# Tuning a nanobody against a Nocardioides cupin protein

The starting design is a 116-residue nanobody that sits against its target, the (S)-ureidoglycine aminohydrolase cupin domain-containing protein from Nocardioides, using all three binding loops (CDRs) and part of its framework. Every structure and outcome described here is computed rather than measured.

Target sequence: MARQPTILEPVCTRGTPETQGDTPVNTAHFDDVAWPEAEPIADERVVSGSPQANTVVLYKDEHSELGLWQISPGEFTTVHQGYVESVTIASGRGRLVHDDGTVIELGPGSVAVLEEGWAGRWVVEETIVKSYAVITVGA

Starting nanobody: QVQLQESGGGLVQAGGSLRLSCAASGNTFLINSFGWYRQAPGKEREFVAGIVGSYTNYADSVKGRFTISRDNAKNTVYLQMNSLKPEDTAVYYCAAANVTGTISYWGQGTQVTVSS

Predicted structure:
């Protein structure tokens, strides 16, 4: 790793302004996440509905971001240009629909790896909570 | 830490054209999409156009007149604005969304004024 992480982290690293409480480590439990205020999915991605996301970043550097994400119902696009993502679903229901028509059904316990170049959309039917890891792929 | 810098705003007569640019700099590795927004005096900021990969979408009020495009090598997004109307007068903002899908960065804005 080329630099210190800049994350919402409880880990013992000096000078991280993103730590908010007494939690000193980069851990979390899905049942008691302190979600920040929800924010809308950027308008350019929305296909239908009004999906709102909450994000807790556990670790971030210039090449990766690892964290927790909650998303309300709706449909929106995503393109994995320049990175790979590992997704683990803790709760909720929906699907990922690739541009080639391939469908990944999502529910508690689902794990998916969205490789570089993956393009398609999220279809969220019941609020989804996921753990995610996004890692850039080098040239 | 990403910075967005808009340029290309100005005064133009109705029916004219302008091209806005938004240059992204800094740690842009995890920026996934860009949007243009605008805010007229006394109004709420509103979506104009956005791009993510090959997907684009536009507010109904600008469809057919505005085109968004991106030069990935330059980390720059463009908004070509044709057939401008006085109601397009606003401060135009570039916004960037991160990989989690929400807007994480805003530019300072560039004024577009369309005279009749």
């Amino acid at each position: 790793m080329a630099r210190q992480p800049t994350i919402l982290e409880p880990v013992c690293t000096r000078g991280t302004p993103e730590t908010q409480g007494d939690t000193p480590v980069n851990t979390a439990h899905f049942d008691d996440v302190a979600w920040p205020e929800a924010e809308p999915i950027a308008d350019e991605r929305v296909v239908s509905g009004s999906p709102q996301a909450n994000t807790v970043v556990l670790y971030k550097d210039e090449h990766s971001e690892l964290g927790l994400w909650q998303i309300s119902p709706g449909e929106f696009t995503t393109v994995h240009q320049g990175y790979v993502e590992s997704v683990t679903i803790a709760s909720g229901r929906g699907r990922l629909v690739h541009d080639d028509g391939t469908v990944i059904e999502l529910g508690p316990g689902s794990v998916a790896v969205l490789e570089e170049g993956w393009a398609g959309r999220w279809v969220v039917e019941e609020t989804i909570v996921k753990s995610y890891a996004v890692i850039t792929v080098g040239a | 830490q990403v910075q967005l810098q808009e340029s290309g705003g100005g005064l133009v007569q109705a029916g004219g054209s302008l091209r806005l640019s938004c240059a992204a700099s800094g740690n842009t590795f995890l920026i996934n999409s860009f949007g243009w927004y605008r805010q007229a005096p006394g109004k709420e900021r509103e979506f104009v156009a956005g791009i993510v990969g090959s997907y684009t979408n536009y507010a109904d009020s600008v469809k057919g007149r505005f085109t968004i495009s991106r030069d990935n090598a330059k980390n720059t997004v463009y908004l070509q604005m044709n057939s401008l109307k006085p109601e397009d007068t606003a401060v135009y903002y570039c916004a960037a969304a991160n990989v989690t899908g929400t807007i994480s960065y805003w530019g300072q804005g560039t004024q577009v004024t369309v005279s009749s």

Numbering runs sequentially along each chain, without an antibody scheme. In CDR1, Phe29 and Leu30 rest on the target's Glu62 to Ser64 stretch, while Asn32 hydrogen-bonds to target Val79 and Tyr83. In CDR2, Val52 and Tyr55 lie against target Val79. The binder's Ser33, Tyr37, Phe47 and Asn57 gather around the acidic Asp43 and Glu44 of a short target helix. CDR3 forms backbone hydrogen bonds with target Ala42, Arg45 and Trp69.

Each round mutates the baseline, the best design so far, and is compared with it.

## 1. What do Phe29 to Asp and Thr100 to Ile do together?

The pair is computed to be strongly unfavorable and is discarded. The binder's Phe29 lies against target Glu62, His63 and Thr136, whereas Asp29 only grazes Glu62 and Thr136, bringing negative charge toward an acidic residue. In CDR3, Ile100 keeps the threonine's contacts. Losing the aromatic ring is a plausible cost, but this round cannot separate the mutations.

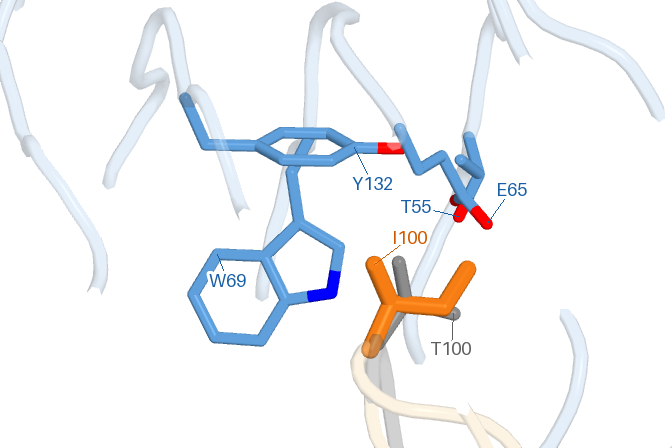
Thr100 to Ile, with the old side chain in gray, the new one in orange, and target Thr55, Glu65, Trp69 and Tyr132 in blue. Here and below, any dashes link polar atoms that lie close in one sampled model; the text follows the consensus of the predictions, so the two can differ.

## 2. How does the design respond to Ser33 to Arg with Ile51 to Val?

It is far less likely to bind, by the model, so the baseline stays. In CDR1, Ser33 hydrogen-bonds to target Glu44, which CDR2's Ile51 only brushes. The variant has no reliable predicted placement. Arginine could complement the glutamate's charge but may be too long for a serine's space, and the valine may also contribute.

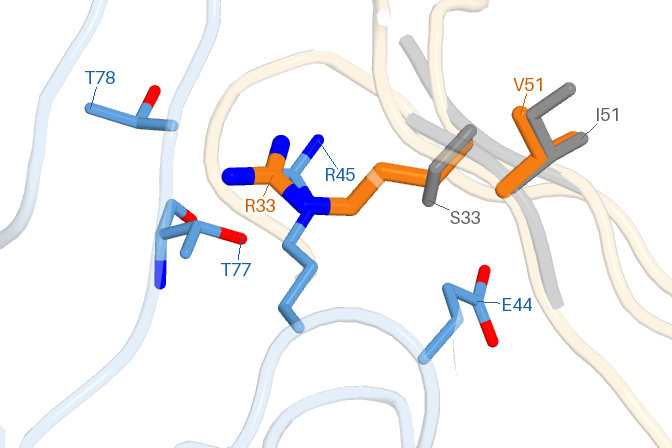
Ser33 to Arg and Ile51 to Val, overlaid on the baseline's pose, with target Glu44, Arg45, Thr77 and Thr78.

## 3. What follows from Asn57 to Tyr?

Predicted affinity is much lower, and the mutation is dropped. Both CDR2 side chains touch target Glu44, but only asparagine hydrogen-bonds to its backbone. The binder's Tyr55 and Thr100 also lose contact with target Thr77 and Tyr132, respectively. A new hydrogen bond from framework Tyr37 to Glu44 apparently does not compensate.

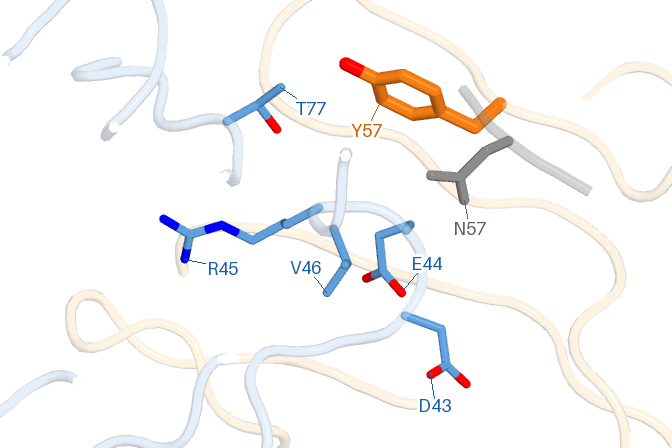
Asn57 to Tyr beside target Asp43, Glu44, Arg45, Val46 and Thr77.

## 4. What is the effect of Gly101 to Tyr?

The modelled interaction gets weaker, so glycine stays. This CDR3 position keeps its backbone bond to target Ala42, and the tyrosine adds contacts with target Ile41, Arg45, Trp69 and Phe76, plus a hydrogen bond to Thr78. However, binder Ser33 fits less closely against target Glu44, and binder Tyr55 loses its hold on target Thr77 and Asp99. Accommodating the ring may disturb the fit elsewhere.

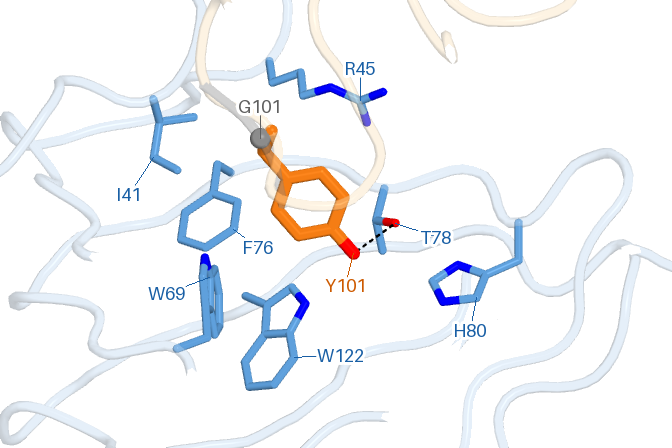
Gly101 to Tyr among target Ile41, Arg45, Trp69, Phe76 and Thr78.

## 5. How does Tyr105 to Lys fare?

Predicted affinity is essentially unchanged, and the baseline stands. Tyr105, in CDR3, only skims target Lys60, and the new lysine finds no lasting partner. The position appears peripheral to the interface.

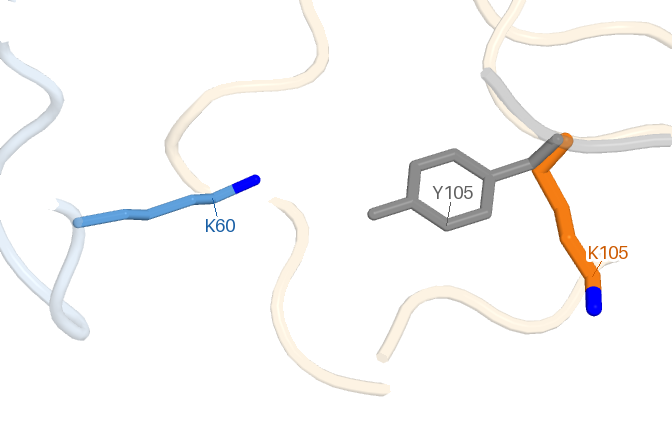
Tyr105 to Lys, shown with target Lys60.

## 6. What does Val99 to Ile do?

The modelled interaction stays about level, and valine is retained. In CDR3, Val99 touches target Tyr83 and Val134. Isoleucine keeps only Tyr83, while binder Leu30 picks up target Glu65. Either branched hydrophobic side chain seems adequate here.

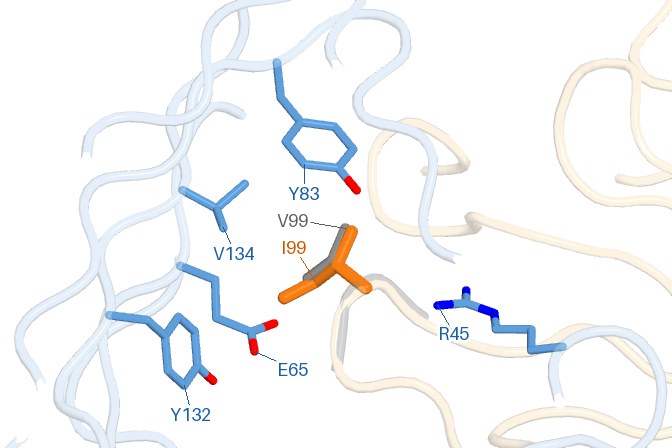
Val99 to Ile with target Arg45, Glu65, Tyr83, Tyr132 and Val134.

## 7. What happens with Gly50 to Asn?

The mutation is predicted to impair binding severely and is set aside. Gly50, in CDR2, lies just within reach of target Glu44, and with asparagine there the model cannot settle on a complex. There may be too little room for a side chain.

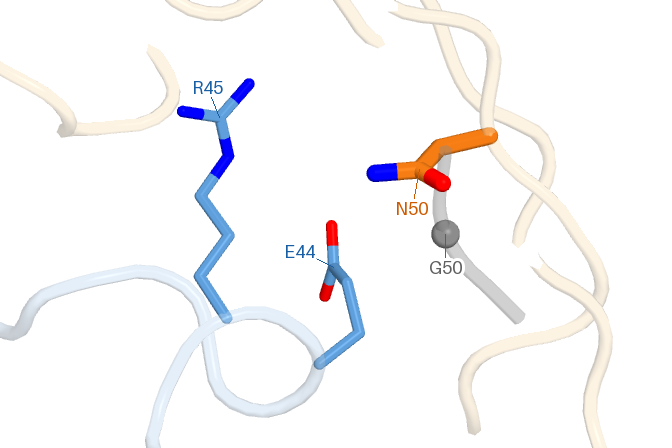
Gly50 to Asn near target Glu44 and Arg45.

## 8. How does Tyr105 to Arg compare with the baseline?

It is computed to be roughly neutral and is not adopted. Like lysine, arginine gives up the faint contact with target Lys60 and forms no stable replacement. The binder's Phe29 and Leu30 gain some contacts, without a clear predicted benefit.

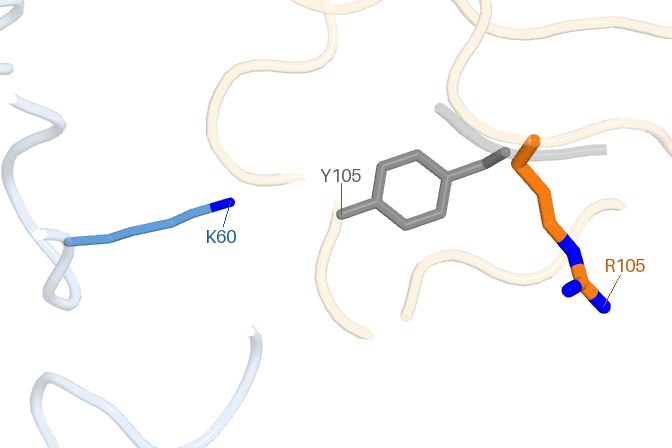
Tyr105 to Arg, shown with target Lys60.

## 9. What comes of Gly50 to Lys?

By the model, this variant is far less likely to bind, and glycine remains. Lysine might seem a natural partner for nearby target Glu44, yet no dependable complex emerges. With neutral and positive side chains both faring badly, space or backbone shape probably matters more than charge.

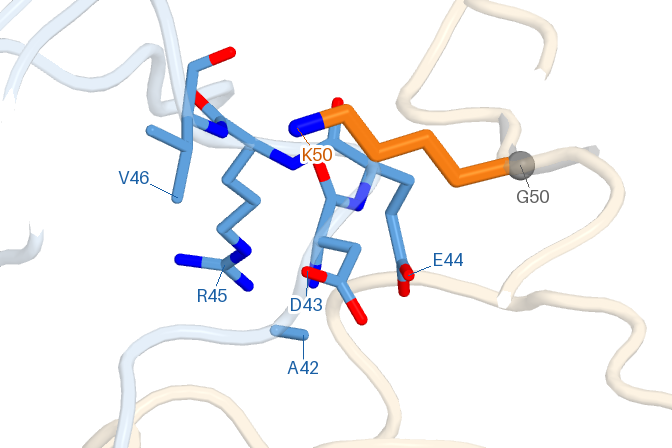
Gly50 to Lys, overlaid on the baseline's pose, with target Ala42, Asp43, Glu44, Arg45 and Val46.

## 10. What is the result of Gly101 to Ser?

Predicted affinity is much lower, so the baseline holds. Serine keeps the backbone bond to target Ala42, touches Ile41 and hydrogen-bonds to Arg45. CDR1 gains contacts too, but the binder's Val52 and Tyr55 both leave target Val79. Serine fares worse than the larger tyrosine, so bulk alone is no explanation. Both replacements cost CDR2 contacts, suggesting that glycine's flexibility helps the loops fit at the same time.

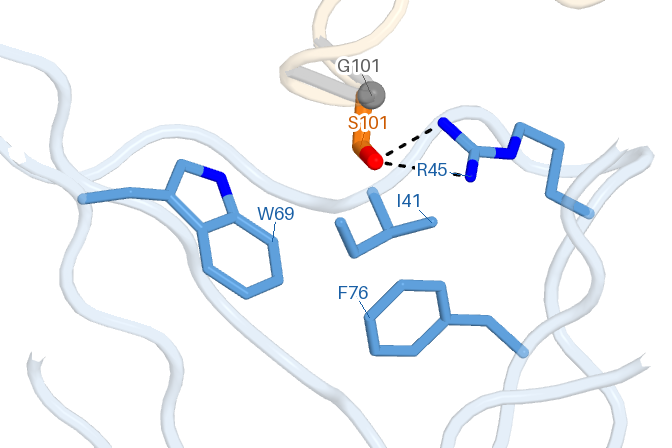
Gly101 to Ser with target Ile41, Arg45, Trp69 and Phe76.

## 11. What does Thr100 to Ile do alone?

The modelled interaction gets much weaker, and threonine is kept. Both residues rest against target Thr55, Trp69 and Tyr132 and bond through their backbone to Trp69, so the contacts do not explain the result. The site may prefer threonine's smaller size or its hydroxyl. Round 1 therefore cannot be blamed on Phe29 to Asp, whose own effect remains unknown.

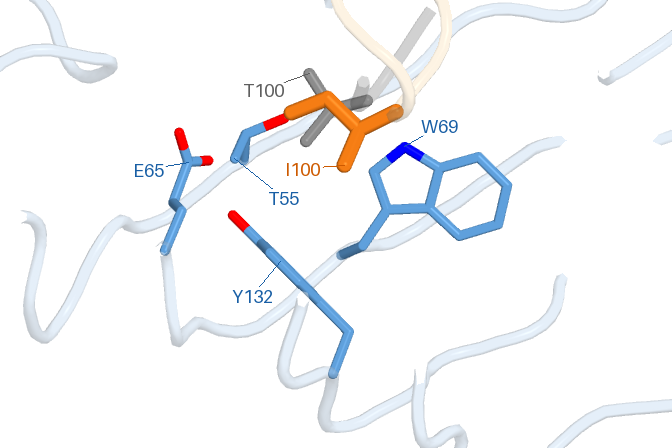
Thr100 to Ile among target Thr55, Glu65, Trp69 and Tyr132.

## 12. How do Ala97 to Leu and Asn98 to Asp fare together?

They are computed to be highly unfavorable, and neither is kept. In the baseline's CDR3, Ala97 lightly touches target Ala42 and Glu44, and the Asn98 backbone bonds to target Arg45. The variant cannot be placed with confidence. Crowding by leucine or added negative charge near the acidic helix could be responsible.

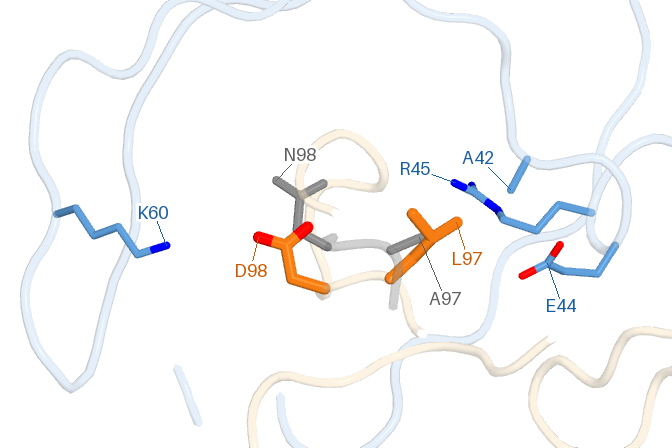
Ala97 to Leu and Asn98 to Asp with target Ala42, Glu44, Arg45 and Lys60.

## 13. What happens with Leu30 to Arg?

The mutation is predicted to improve binding and enters the baseline. Where leucine simply rests on target Ser64, this CDR1 arginine forms a salt bridge with Glu65 and hydrogen-bonds to the backbones of Asp61 and Ser64. It also lies against target Lys60, but the new bonds appear to outweigh that like-charge repulsion. Elsewhere, binder Phe29 gains target Ser64, and binder Val52 loses target Val79.

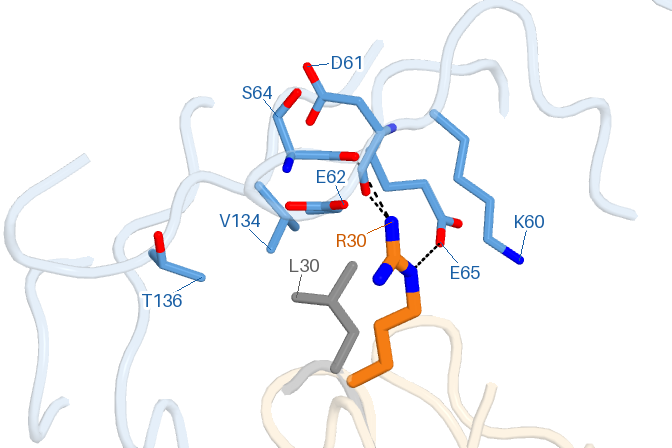
Leu30 to Arg with target Lys60, Asp61, Glu62, Ser64 and Glu65.

## 14. What follows from Arg30 to Asn with Gly53 to Leu?

The design is much less likely to bind, by the model, so the Arg30 baseline stays. No trustworthy complex is predicted. Asparagine cannot supply arginine's salt bridge to target Glu65, and leucine adds bulk where CDR2's Gly53 just brushes target Val79. Either mutation, or both, could account for the loss.

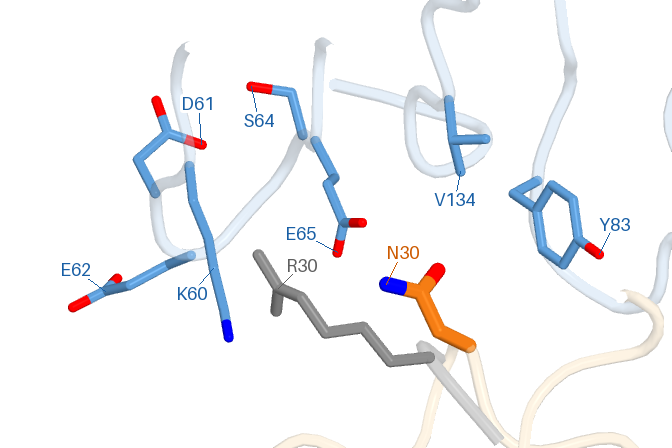
Arg30 to Asn, overlaid on the baseline's pose, with target Lys60, Asp61, Glu62, Ser64 and Glu65.

## 15. What is the effect of Val52 to Leu?

Predicted affinity is higher, and Leu52 joins Arg30 in the baseline. Before the mutation, this CDR2 valine touches target Glu44 and Arg45. Leucine keeps Arg45 and reaches Thr77, Thr78 and Val79, so its extra length seems to span the gap between these target segments. Hydrogen bonds also appear from binder Asn57 to the target's Asp43 backbone, and from the binder's Ala97 backbone to target Arg45.

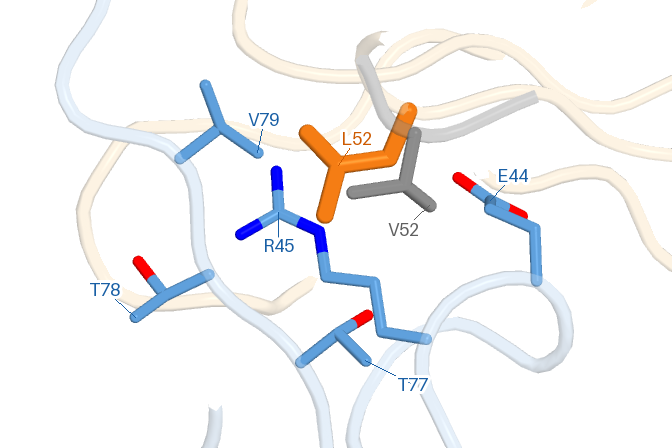
Val52 to Leu with target Glu44, Arg45, Thr77, Thr78 and Val79.

## 16. What do Asn32 to Asp and Asn57 to Arg do together?

The modelled interaction gets stronger, and both are carried forward. In CDR1, Asp32 keeps the contact and hydrogen bond with target Tyr83 but loses the bond to the Val79 backbone. In CDR2, Arg57 keeps the bond to the target's Asp43 backbone and lies along both Asp43 and Glu44, while framework Tyr37 settles against Asp43. Positive charge plausibly suits this acidic patch, and unlike tyrosine in round 3, arginine preserves a bond to the helix backbone. Neither mutation is tested alone, so the credit belongs to the pair.

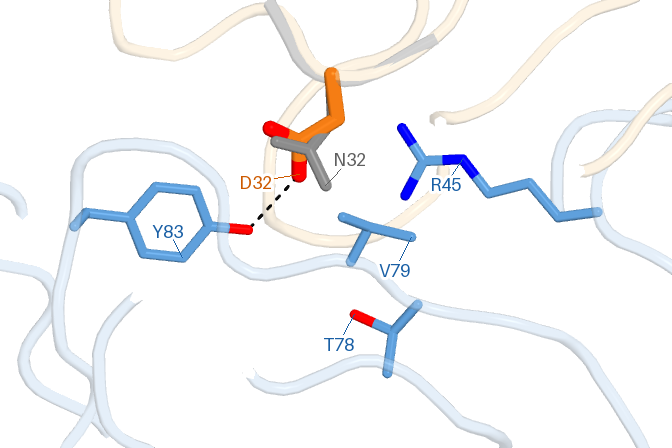
Asn32 to Asp with target Arg45, Thr78, Val79 and Tyr83.

## What this target wants from a binder

The best design combines Leu30 to Arg, Asn32 to Asp, Val52 to Leu and Asn57 to Arg. It is computed to be far more favorable than the start, and its interface is predicted with confidence.

Final nanobody: QVQLQESGGGLVQAGGSLRLSCAASGNTFRIDSFGWYRQAPGKEREFVAGILGSYTRYADSVKGRFTISRDNAKNTVYLQMNSLKPEDTAVYYCAAANVTGTISYWGQGTQVTVSS

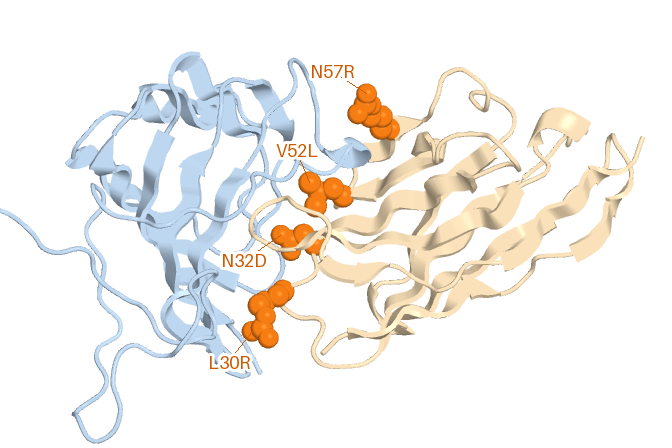
The whole final complex, with the target in pale blue, the binder in pale orange and the side chains that differ from the start as orange spheres.

The predictions favor long, positive hydrogen-bond donors at the target's acidic patches: binder Arg30 near Asp61 and Glu65, and binder Arg57 along Asp43 and Glu44. The latter is supported only together with binder Asp32, which accepts a hydrogen bond from target Tyr83. At binder position 52, they favor leucine's hydrophobic reach from target Arg45 to Val79. The binder's aromatic Phe29, Tyr37, Phe47 and Tyr55 provide further contact, though none is tested alone.

In CDR3, the predictions favor preserving the backbone bonds to target Ala42, Arg45 and Trp69, with threonine at 100 and glycine at 101. Position 99 accepts valine or isoleucine, and position 105 is indifferent to the replacements tried.

They disfavor side chains added at binder Gly50 or Gly101, isoleucine at 100 and tyrosine at 57. Larger residues at 33, 53 and 97 are also suspect, though tested only in pairs. Extra contacts or an opposite charge nearby are not enough for a predicted gain: the new side chain apparently must also let the rest of the interface fit.